An aspartate on a loop, right beside a leucine, marks this site on YoeB, a bacterial toxin. Nonpolar strand residues and an acidic stretch of helix lie nearby.

Target sequence: MKISFLEDGWHDYLYWQTQDKKTLKRINQIIKDIQRNPFDGIGKPEPLKFDLSGLWSRRINQEHRLIYQVLDNEIIIIQCRYHY

Starting nanobody: QVQLVESGGGLVQAGDSLRLSCAASGRTFRIYNMAWFRQAPGKEREFVAAIQLITTATYYADSVRGRFTISKDNAKNTVNLRMNSLKSEDTAIYYCAASTKLGISDRSDRSNWDYWGQGTQVTVSS

Modelled complex:
């Protein structure tokens, strides 16, 4: 399963790398879990609705979400900071 | 900053078609939605159509549904509005808008749109 980052997702990832290693570790665990099963696992996976239908979220913590898209043999990380 | 440049406006006859384009340039960081609004003389700027750039979900004002089509062109980093069966009521300045919000609950609320183009005039004569 290929992992790709949109520009925003990569900017968020690098933000955590410099600002909060604990949060980065949680994000890495979530991404690994998504690779194992995109639709079930840690972080309370939820499909997004309305104009965001087809996107998914995982809970990083109370404040932050990881938003991703599932394609054929690819996961695209859209953002991993803030709430949608 | 993001800069939006509209093109394709002009004078046409009722029943004709037109295609507007909006090119986004600069730092398009976190641009997730693009839209068209229009403003006729003496009226408020009103929502026409929008597209969510990741999911490609599209939304239309009732007055244009079935006649107008919004789409994106990934190769050119542009958003287009194909306007068919034009009416005199479609005469307006058409504005391209962009939003940094991932999802938008009220697309007609202009405060949800962070960037705006200068507009392109569309005139439909009878």
């Amino acid at each position: 399963m290929k992992i790709s980052f949109l520009e925003d997702g990569w900017h968020d990832y690098l933000y955590w790398q410099t600002q909060d290693k604990k949060t980065l570790k949680r994000i890495n665990q979530i991404i690994k879990d998504i690779q194992r099963n995109p639709f079930d696992g840690i972080g309370k996976p939820e499909p997004l609705k309305f104009d965001l239908s087809g996107l998914w979220s995982r809970r990083i913590n109370q404040e932050h979400r990881l938003i991703y898209q599932v394609l054929d043999n690819e996961i695209i990380i859209i953002q991993c900071r803030y709430h949608y | 900053q993001v800069q939006l440049v509209e093109s394709g406006g002009g004078l046409v006859q009722a029943g004709d078609s037109l295609r507007l384009s909006c090119a986004a340039s600069g730092r398009t960081f976190r641009i997730y939605n693009m839209a068209w609004f229009r403003q006729a003389p003496g009226k408020e700027r009103e929502f026409v159509a929008a597209i969510q750039l990741i999911t490609t979900a599209t939304y239309y004002a009732d007055s244009v549904r079935g006649r107008f089509t919004i789409s994106k062109d990934n190769a050119k980093n542009t958003v287009n509005l194909r306007m068919n069966s034009l009416k005199s009521e479609d005469t307006a300045i058409y504005y391209c808008a962009a939003s940094t919000k991932l999802g938008i609950s009220d697309r007609s609320d202009r405060s949800n749109w962070d960037y705006w183009g200068q507009g392109t005039q569309v005139t439909v004569s009878s």

Every structure and binding effect here is computed, not measured. Numbering runs sequentially along each chain rather than by an antibody scheme, and residues belong to the nanobody unless marked as the target's.

At the start, CDR1 meets the target's helix around Asp8, while CDR2 and CDR3 meet its loop around Asp51 and Leu52. Each design is built from and compared with the reference, the best design so far.

## Ile54 to His

Does changing Ile54 to His, in CDR2, reduce binding to the target?

Prediction: Yes, it reduces it greatly. Ile54 rests against target Leu55 and Ile78, whereas the histidine design cannot be placed reliably. A polar ring probably suits these nonpolar neighbours poorly.

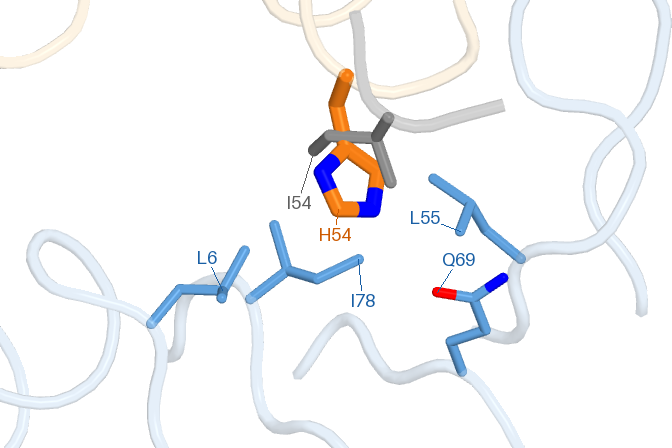
Ile54 to His near target Leu55 and Ile78, with the old side chain gray, the new one orange and target residues blue. These views use one predicted model apiece and draw its polar contacts as dashes; the text follows the consensus of the predictions, so the two can differ.

## Ile54 to Lys

For binding, is Ile54 to Lys an upgrade or a downgrade?

Prediction: A large downgrade. Again no dependable binding arrangement emerges. Burying a charge beside target Leu55 and Ile78 is likely costly, and Ile54 stays.

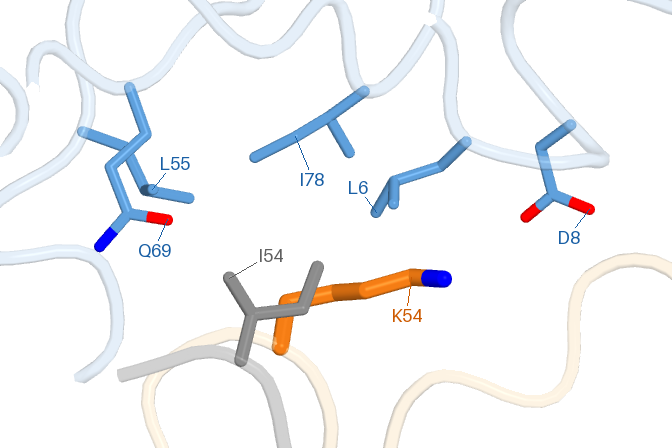
Ile54 to Lys, with target Leu6, Leu55, Gln69 and Ile78.

## Tyr32 to Arg, Gly103 to Tyr

Do Tyr32 to Arg in CDR1 and Gly103 to Tyr in CDR3 do anything to binding at all?

Prediction: Yes, they weaken it. Arg32 replaces tyrosine's hydrogen bond to target Asp8 with a salt bridge, and hydrogen-bonds to the target's Gln79 and Ile78 backbone. Tyr103 leans on target Leu52, but Ile104 loses its backbone hydrogen bond to target Asp51. The new contacts may not repay that disturbance, though neither substitution is tested alone.

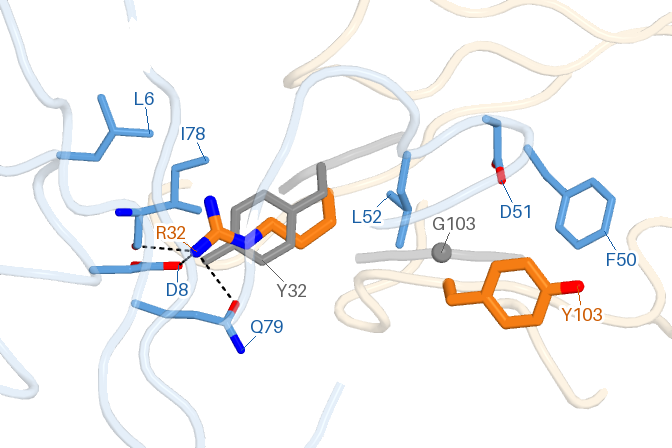
Tyr32 to Arg and Gly103 to Tyr, with target Asp8, Leu52, Ile78 and Gln79.

## Arg107 to Lys

If we change Arg107 to Lys in CDR3, would you call the result a stronger or weaker binder?

Prediction: Stronger. The salt bridge with target Asp51 survives, and Gln52 now touches that aspartate, although Ile104 loses its backbone bond to it. The smaller charged group may fit more comfortably. This design becomes the reference.

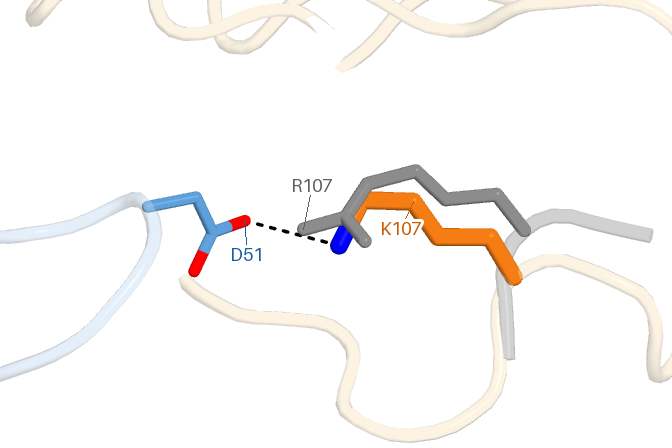
Arg107 to Lys beside target Asp51.

## Phe29 to Ile, Leu102 to Phe

Do Phe29 to Ile in CDR1 and Leu102 to Phe in CDR3 reduce binding?

Prediction: Yes, sharply. Phe29 lies against target Asp8 and His11, while Ile29 only grazes the aspartate. Phe102 keeps leucine's contacts with target Leu52 and Ile67 and adds target Leu55, Ile78 and Tyr84. Lost helix contact, crowding by the new ring, or both could be responsible.

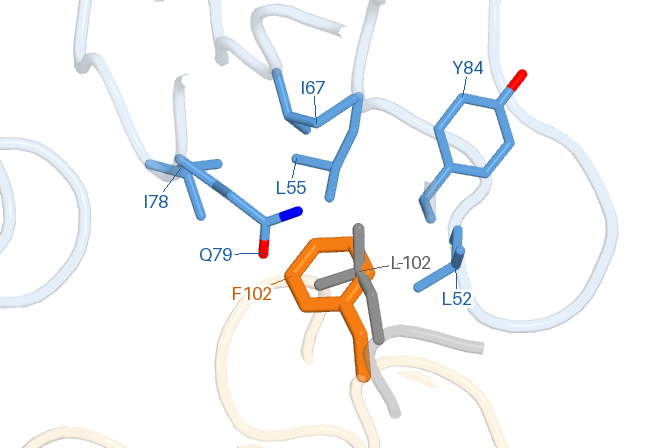
Leu102 to Phe among target Leu52, Ile67, Ile78 and Tyr84.

## Arg30 to Lys, Leu102 to Trp

Is Arg30 to Lys in CDR1, together with Leu102 to Trp, an upgrade or a downgrade?

Prediction: A steep downgrade. The complex becomes too uncertain to read. In the reference, Arg30 has a backbone hydrogen bond to target Asp8 and a salt bridge with target Asp12. Lysine could in principle keep both, so tryptophan's bulk is a suspect, but an unproven one.

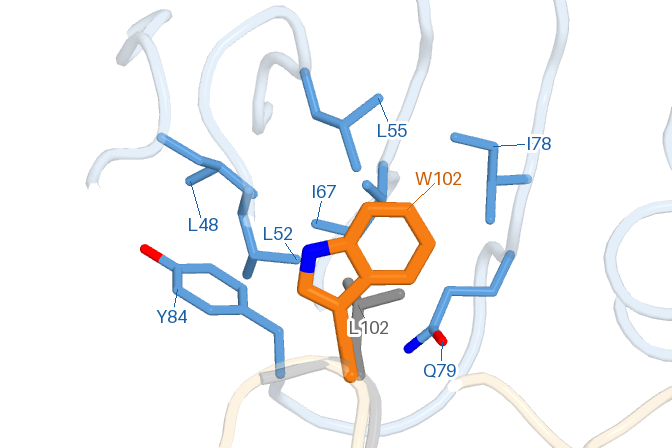
Leu102 to Trp, overlaid on the reference pose, with target Leu52, Ile67 and Tyr84.

## Arg30 to His, Tyr59 to Leu

Do Arg30 to His and Tyr59 to Leu affect binding at all?

Prediction: Yes, they strengthen it. His30 hydrogen-bonds to target Asp8 and gives up the salt bridge with target Asp12. Position 59, in CDR2, has no lasting contact on either side of this comparison. The contacts do not explain the gain, and both substitutions enter the reference.

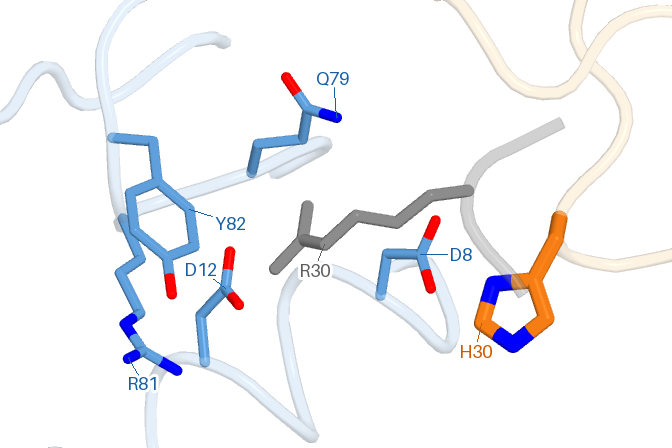
Arg30 to His near target Asp8 and Asp12.

## Leu102 to Phe

With Leu102 to Phe alone, would you expect a stronger or weaker binder?

Prediction: Much weaker. Leucine here touches target Leu52, and phenylalanine also reaches target Leu55, Ile67, Ile78 and Tyr84. Touching more residues need not mean fitting better: the rigid ring probably crowds this surface.

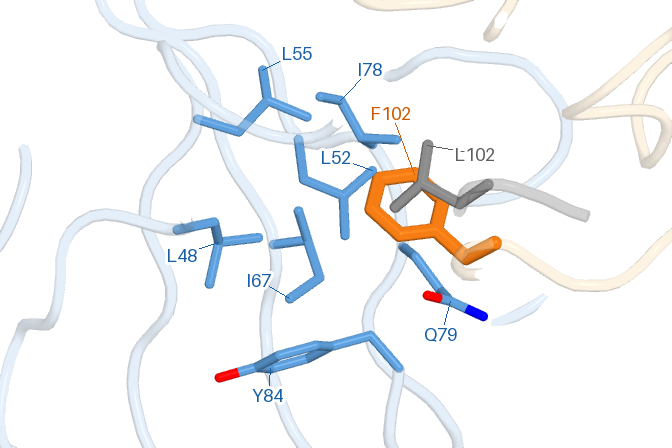
Leu102 to Phe, with target Leu52, Leu55, Ile67, Ile78 and Tyr84.

## His30 to Tyr, Ala57 to Tyr

Does His30 to Tyr, paired with Ala57 to Tyr in CDR2, reduce binding?

Prediction: No, binding roughly holds. Tyr30 trades the hydrogen bond to target Asp8 for packing against target Glu7 and Asp8. Tyr57 still touches target Asp51 and extends to target Phe50. Gains and losses, here and elsewhere, may cancel, and the reference is unchanged.

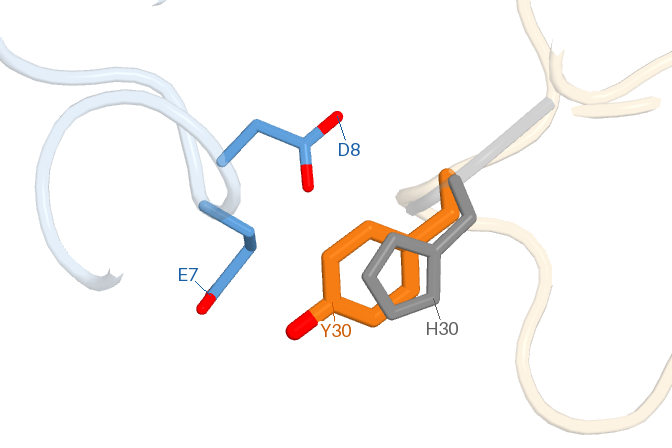
His30 to Tyr beside target Glu7 and Asp8.

## Ile54 to Thr, Thr55 to Glu

Is the CDR2 pair Ile54 to Thr and Thr55 to Glu an upgrade or a downgrade?

Prediction: A major downgrade. This design has no trustworthy placement. In the reference, Ile54 meets target Ile78, and Thr55 hydrogen-bonds to the backbone of target Asp51. Thr54 offers less nonpolar surface, while Glu55 lacks the hydroxyl and may repel the aspartate.

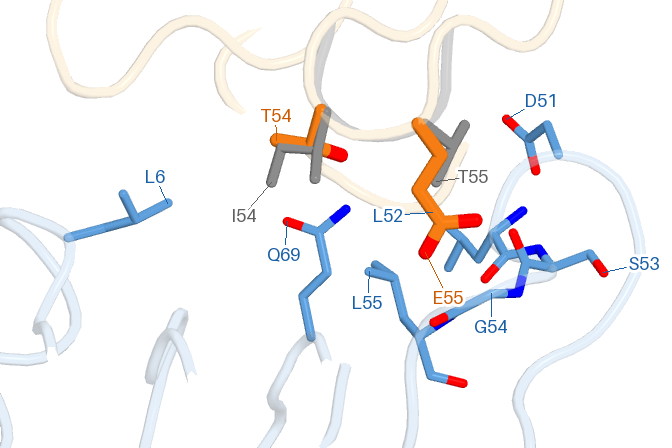
Ile54 to Thr and Thr55 to Glu, overlaid on the reference pose, with target Asp51, Leu52 and Leu55.

## Thr55 to Ile

Does Thr55 to Ile do anything to binding?

Prediction: Yes, it weakens it greatly. Isoleucine keeps threonine's packing against target Leu52 and Leu55, but its side chain cannot hydrogen-bond to the backbone of target Asp51. Gln52 also loses touch with that aspartate. The hydroxyl appears to matter more than extra nonpolar bulk.

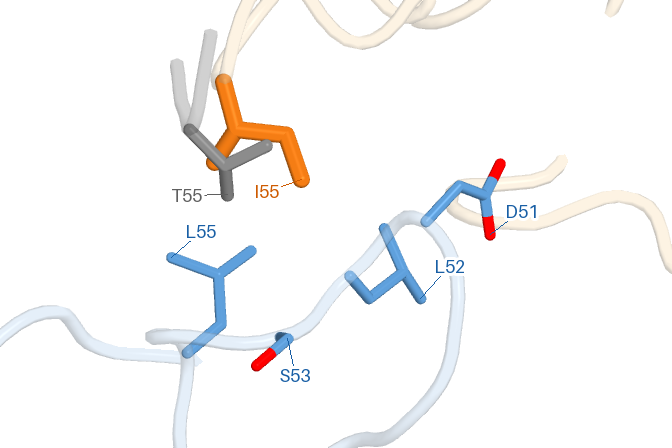
Thr55 to Ile beside target Asp51, Leu52 and Leu55.

## Phe29 to Ile, Leu102 to Ile

Would Phe29 to Ile with Leu102 to Ile give a stronger or weaker binder?

Prediction: Far weaker. Ile29 retains contact with target Glu7 and His11, and Ile102 keeps target Leu52 while adding target Tyr84. These contacts leave the loss unexplained, though isoleucine's branch near the backbone may fit badly at either position.

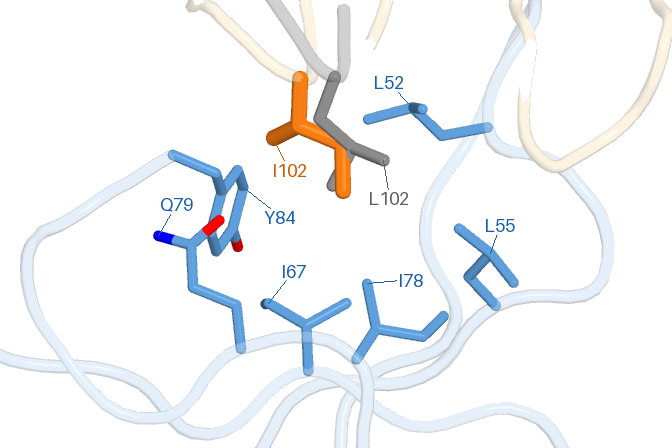
Leu102 to Ile near target Leu52 and Tyr84.

## Phe29 to Trp, Gly103 to Ala

Do Phe29 to Trp and Gly103 to Ala reduce binding?

Prediction: No, they increase it. Trp29 stays against target Glu7 but leaves target His11. Ala103 brushes target Leu52, as glycine does, and also target Tyr84. A broader ring or a steadier CDR3 could help, but the effects cannot be separated. Both join the reference.

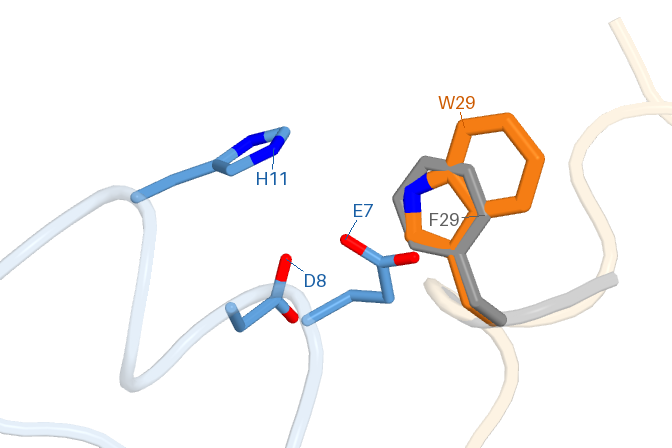
Phe29 to Trp, with target Glu7, Asp8 and His11.

## Asn33 to Tyr, Thr55 to Ile

Is Asn33 to Tyr in CDR1, combined with Thr55 to Ile, an upgrade or a downgrade?

Prediction: A large downgrade. Asn33 hardly reaches target Asp51, whereas Tyr33 touches it and forms a hydrogen bond. Ile55, however, again forfeits the bond to that residue's backbone, and the new one apparently cannot compensate.

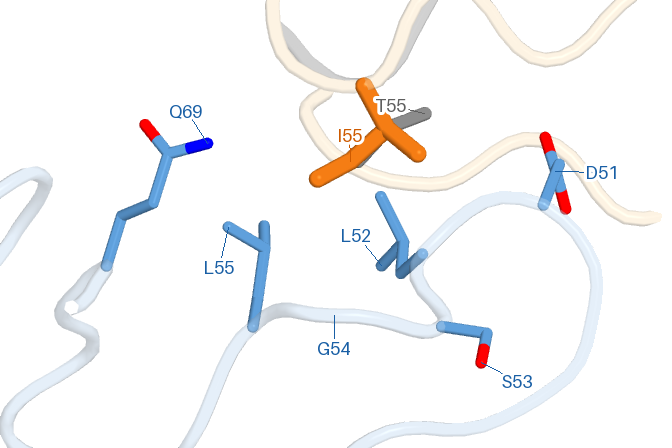
Thr55 to Ile against the target loop from Asp51 to Leu55.

## Ile54 to Thr, Leu102 to Ser

Do Ile54 to Thr and Leu102 to Ser change binding at all?

Prediction: Yes, they weaken it severely. Ile54 covers target Ile78, and Leu102 covers target Leu52 and Ile67. With small polar replacements no reliable complex emerges, plausibly because too little nonpolar surface remains.

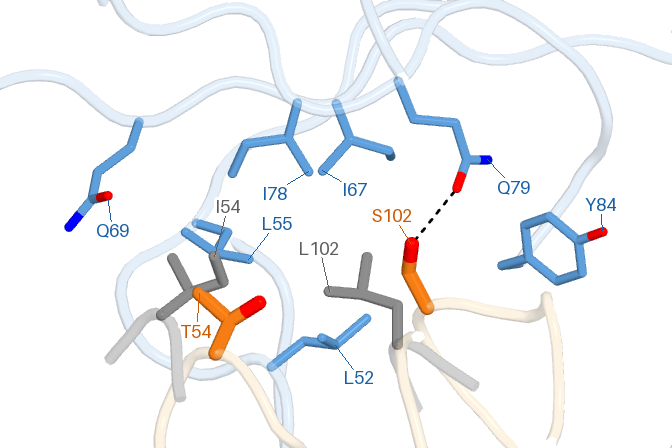
Leu102 to Ser and Ile54 to Thr, with target Leu52, Ile67 and Ile78.

## Trp29 to Phe, Tyr32 to Ser

After Trp29 to Phe and Tyr32 to Ser, would you call the binder stronger or weaker?

Prediction: Weaker. Phe29 touches target Asp8 and His11 as well as Glu7. Ser32, though, loses tyrosine's hydrogen bond to target Asp8 and its packing against target Asp8 and Ile78. Serine is probably too short, but removing tryptophan may also contribute.

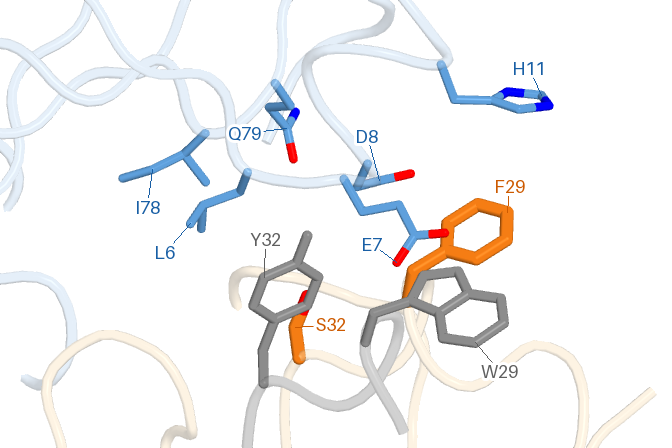
Trp29 to Phe and Tyr32 to Ser, with target Glu7, Asp8, His11 and Ile78.

## Ala103 to Pro

Does Ala103 to Pro reduce binding?

Prediction: Yes, by a wide margin. Proline presses on target Leu52 and Tyr84, which alanine only skims, while Tyr32 loses its packing against target Asp8. Proline's constrained backbone may distort CDR3 and shift the interface.

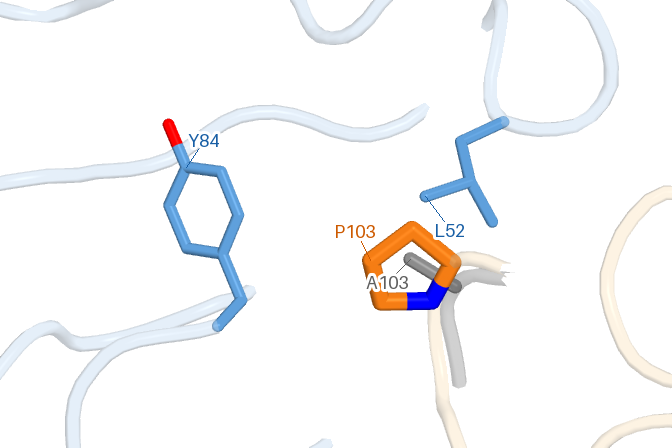
Ala103 to Pro beside target Leu52 and Tyr84.

## What YoeB wants from a binder

The best design overall carries Phe29 to Trp, Arg30 to His, Tyr59 to Leu, Gly103 to Ala and Arg107 to Lys. It is predicted to bind far better than the start, with a confidently modelled interface.

Final sequence: QVQLVESGGGLVQAGDSLRLSCAASGRTWHIYNMAWFRQAPGKEREFVAAIQLITTATLYADSVRGRFTISKDNAKNTVNLRMNSLKSEDTAIYYCAASTKLAISDKSDRSNWDYWGQGTQVTVSS

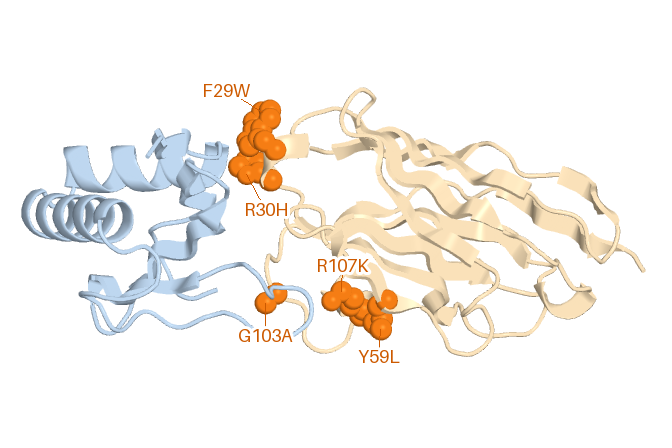
The final complex, with the target pale blue, the nanobody pale orange and side chains that differ from the start as orange spheres.

Around target Asp51, the predictions favor precise polar partners: threonine at 55 for the backbone hydrogen bond and lysine at 107 for the salt bridge, with Gln52 and Ala57 packed alongside. Over target Leu52, Ile67 and Ile78, they favor the medium-sized aliphatic side chains of Ile54 and Leu102. At the helix, they favor Trp29 against target Glu7, with His30 and Tyr32 hydrogen-bonding to target Asp8. These helix preferences, like that for alanine over glycine at 103, rest on paired substitutions.

The predictions argue against polar or charged residues at 54, losing the hydroxyl at 55, aromatic bulk at 102 and proline at 103. On this surface, they reward a side chain's shape and chemistry more than the number of neighbours it touches.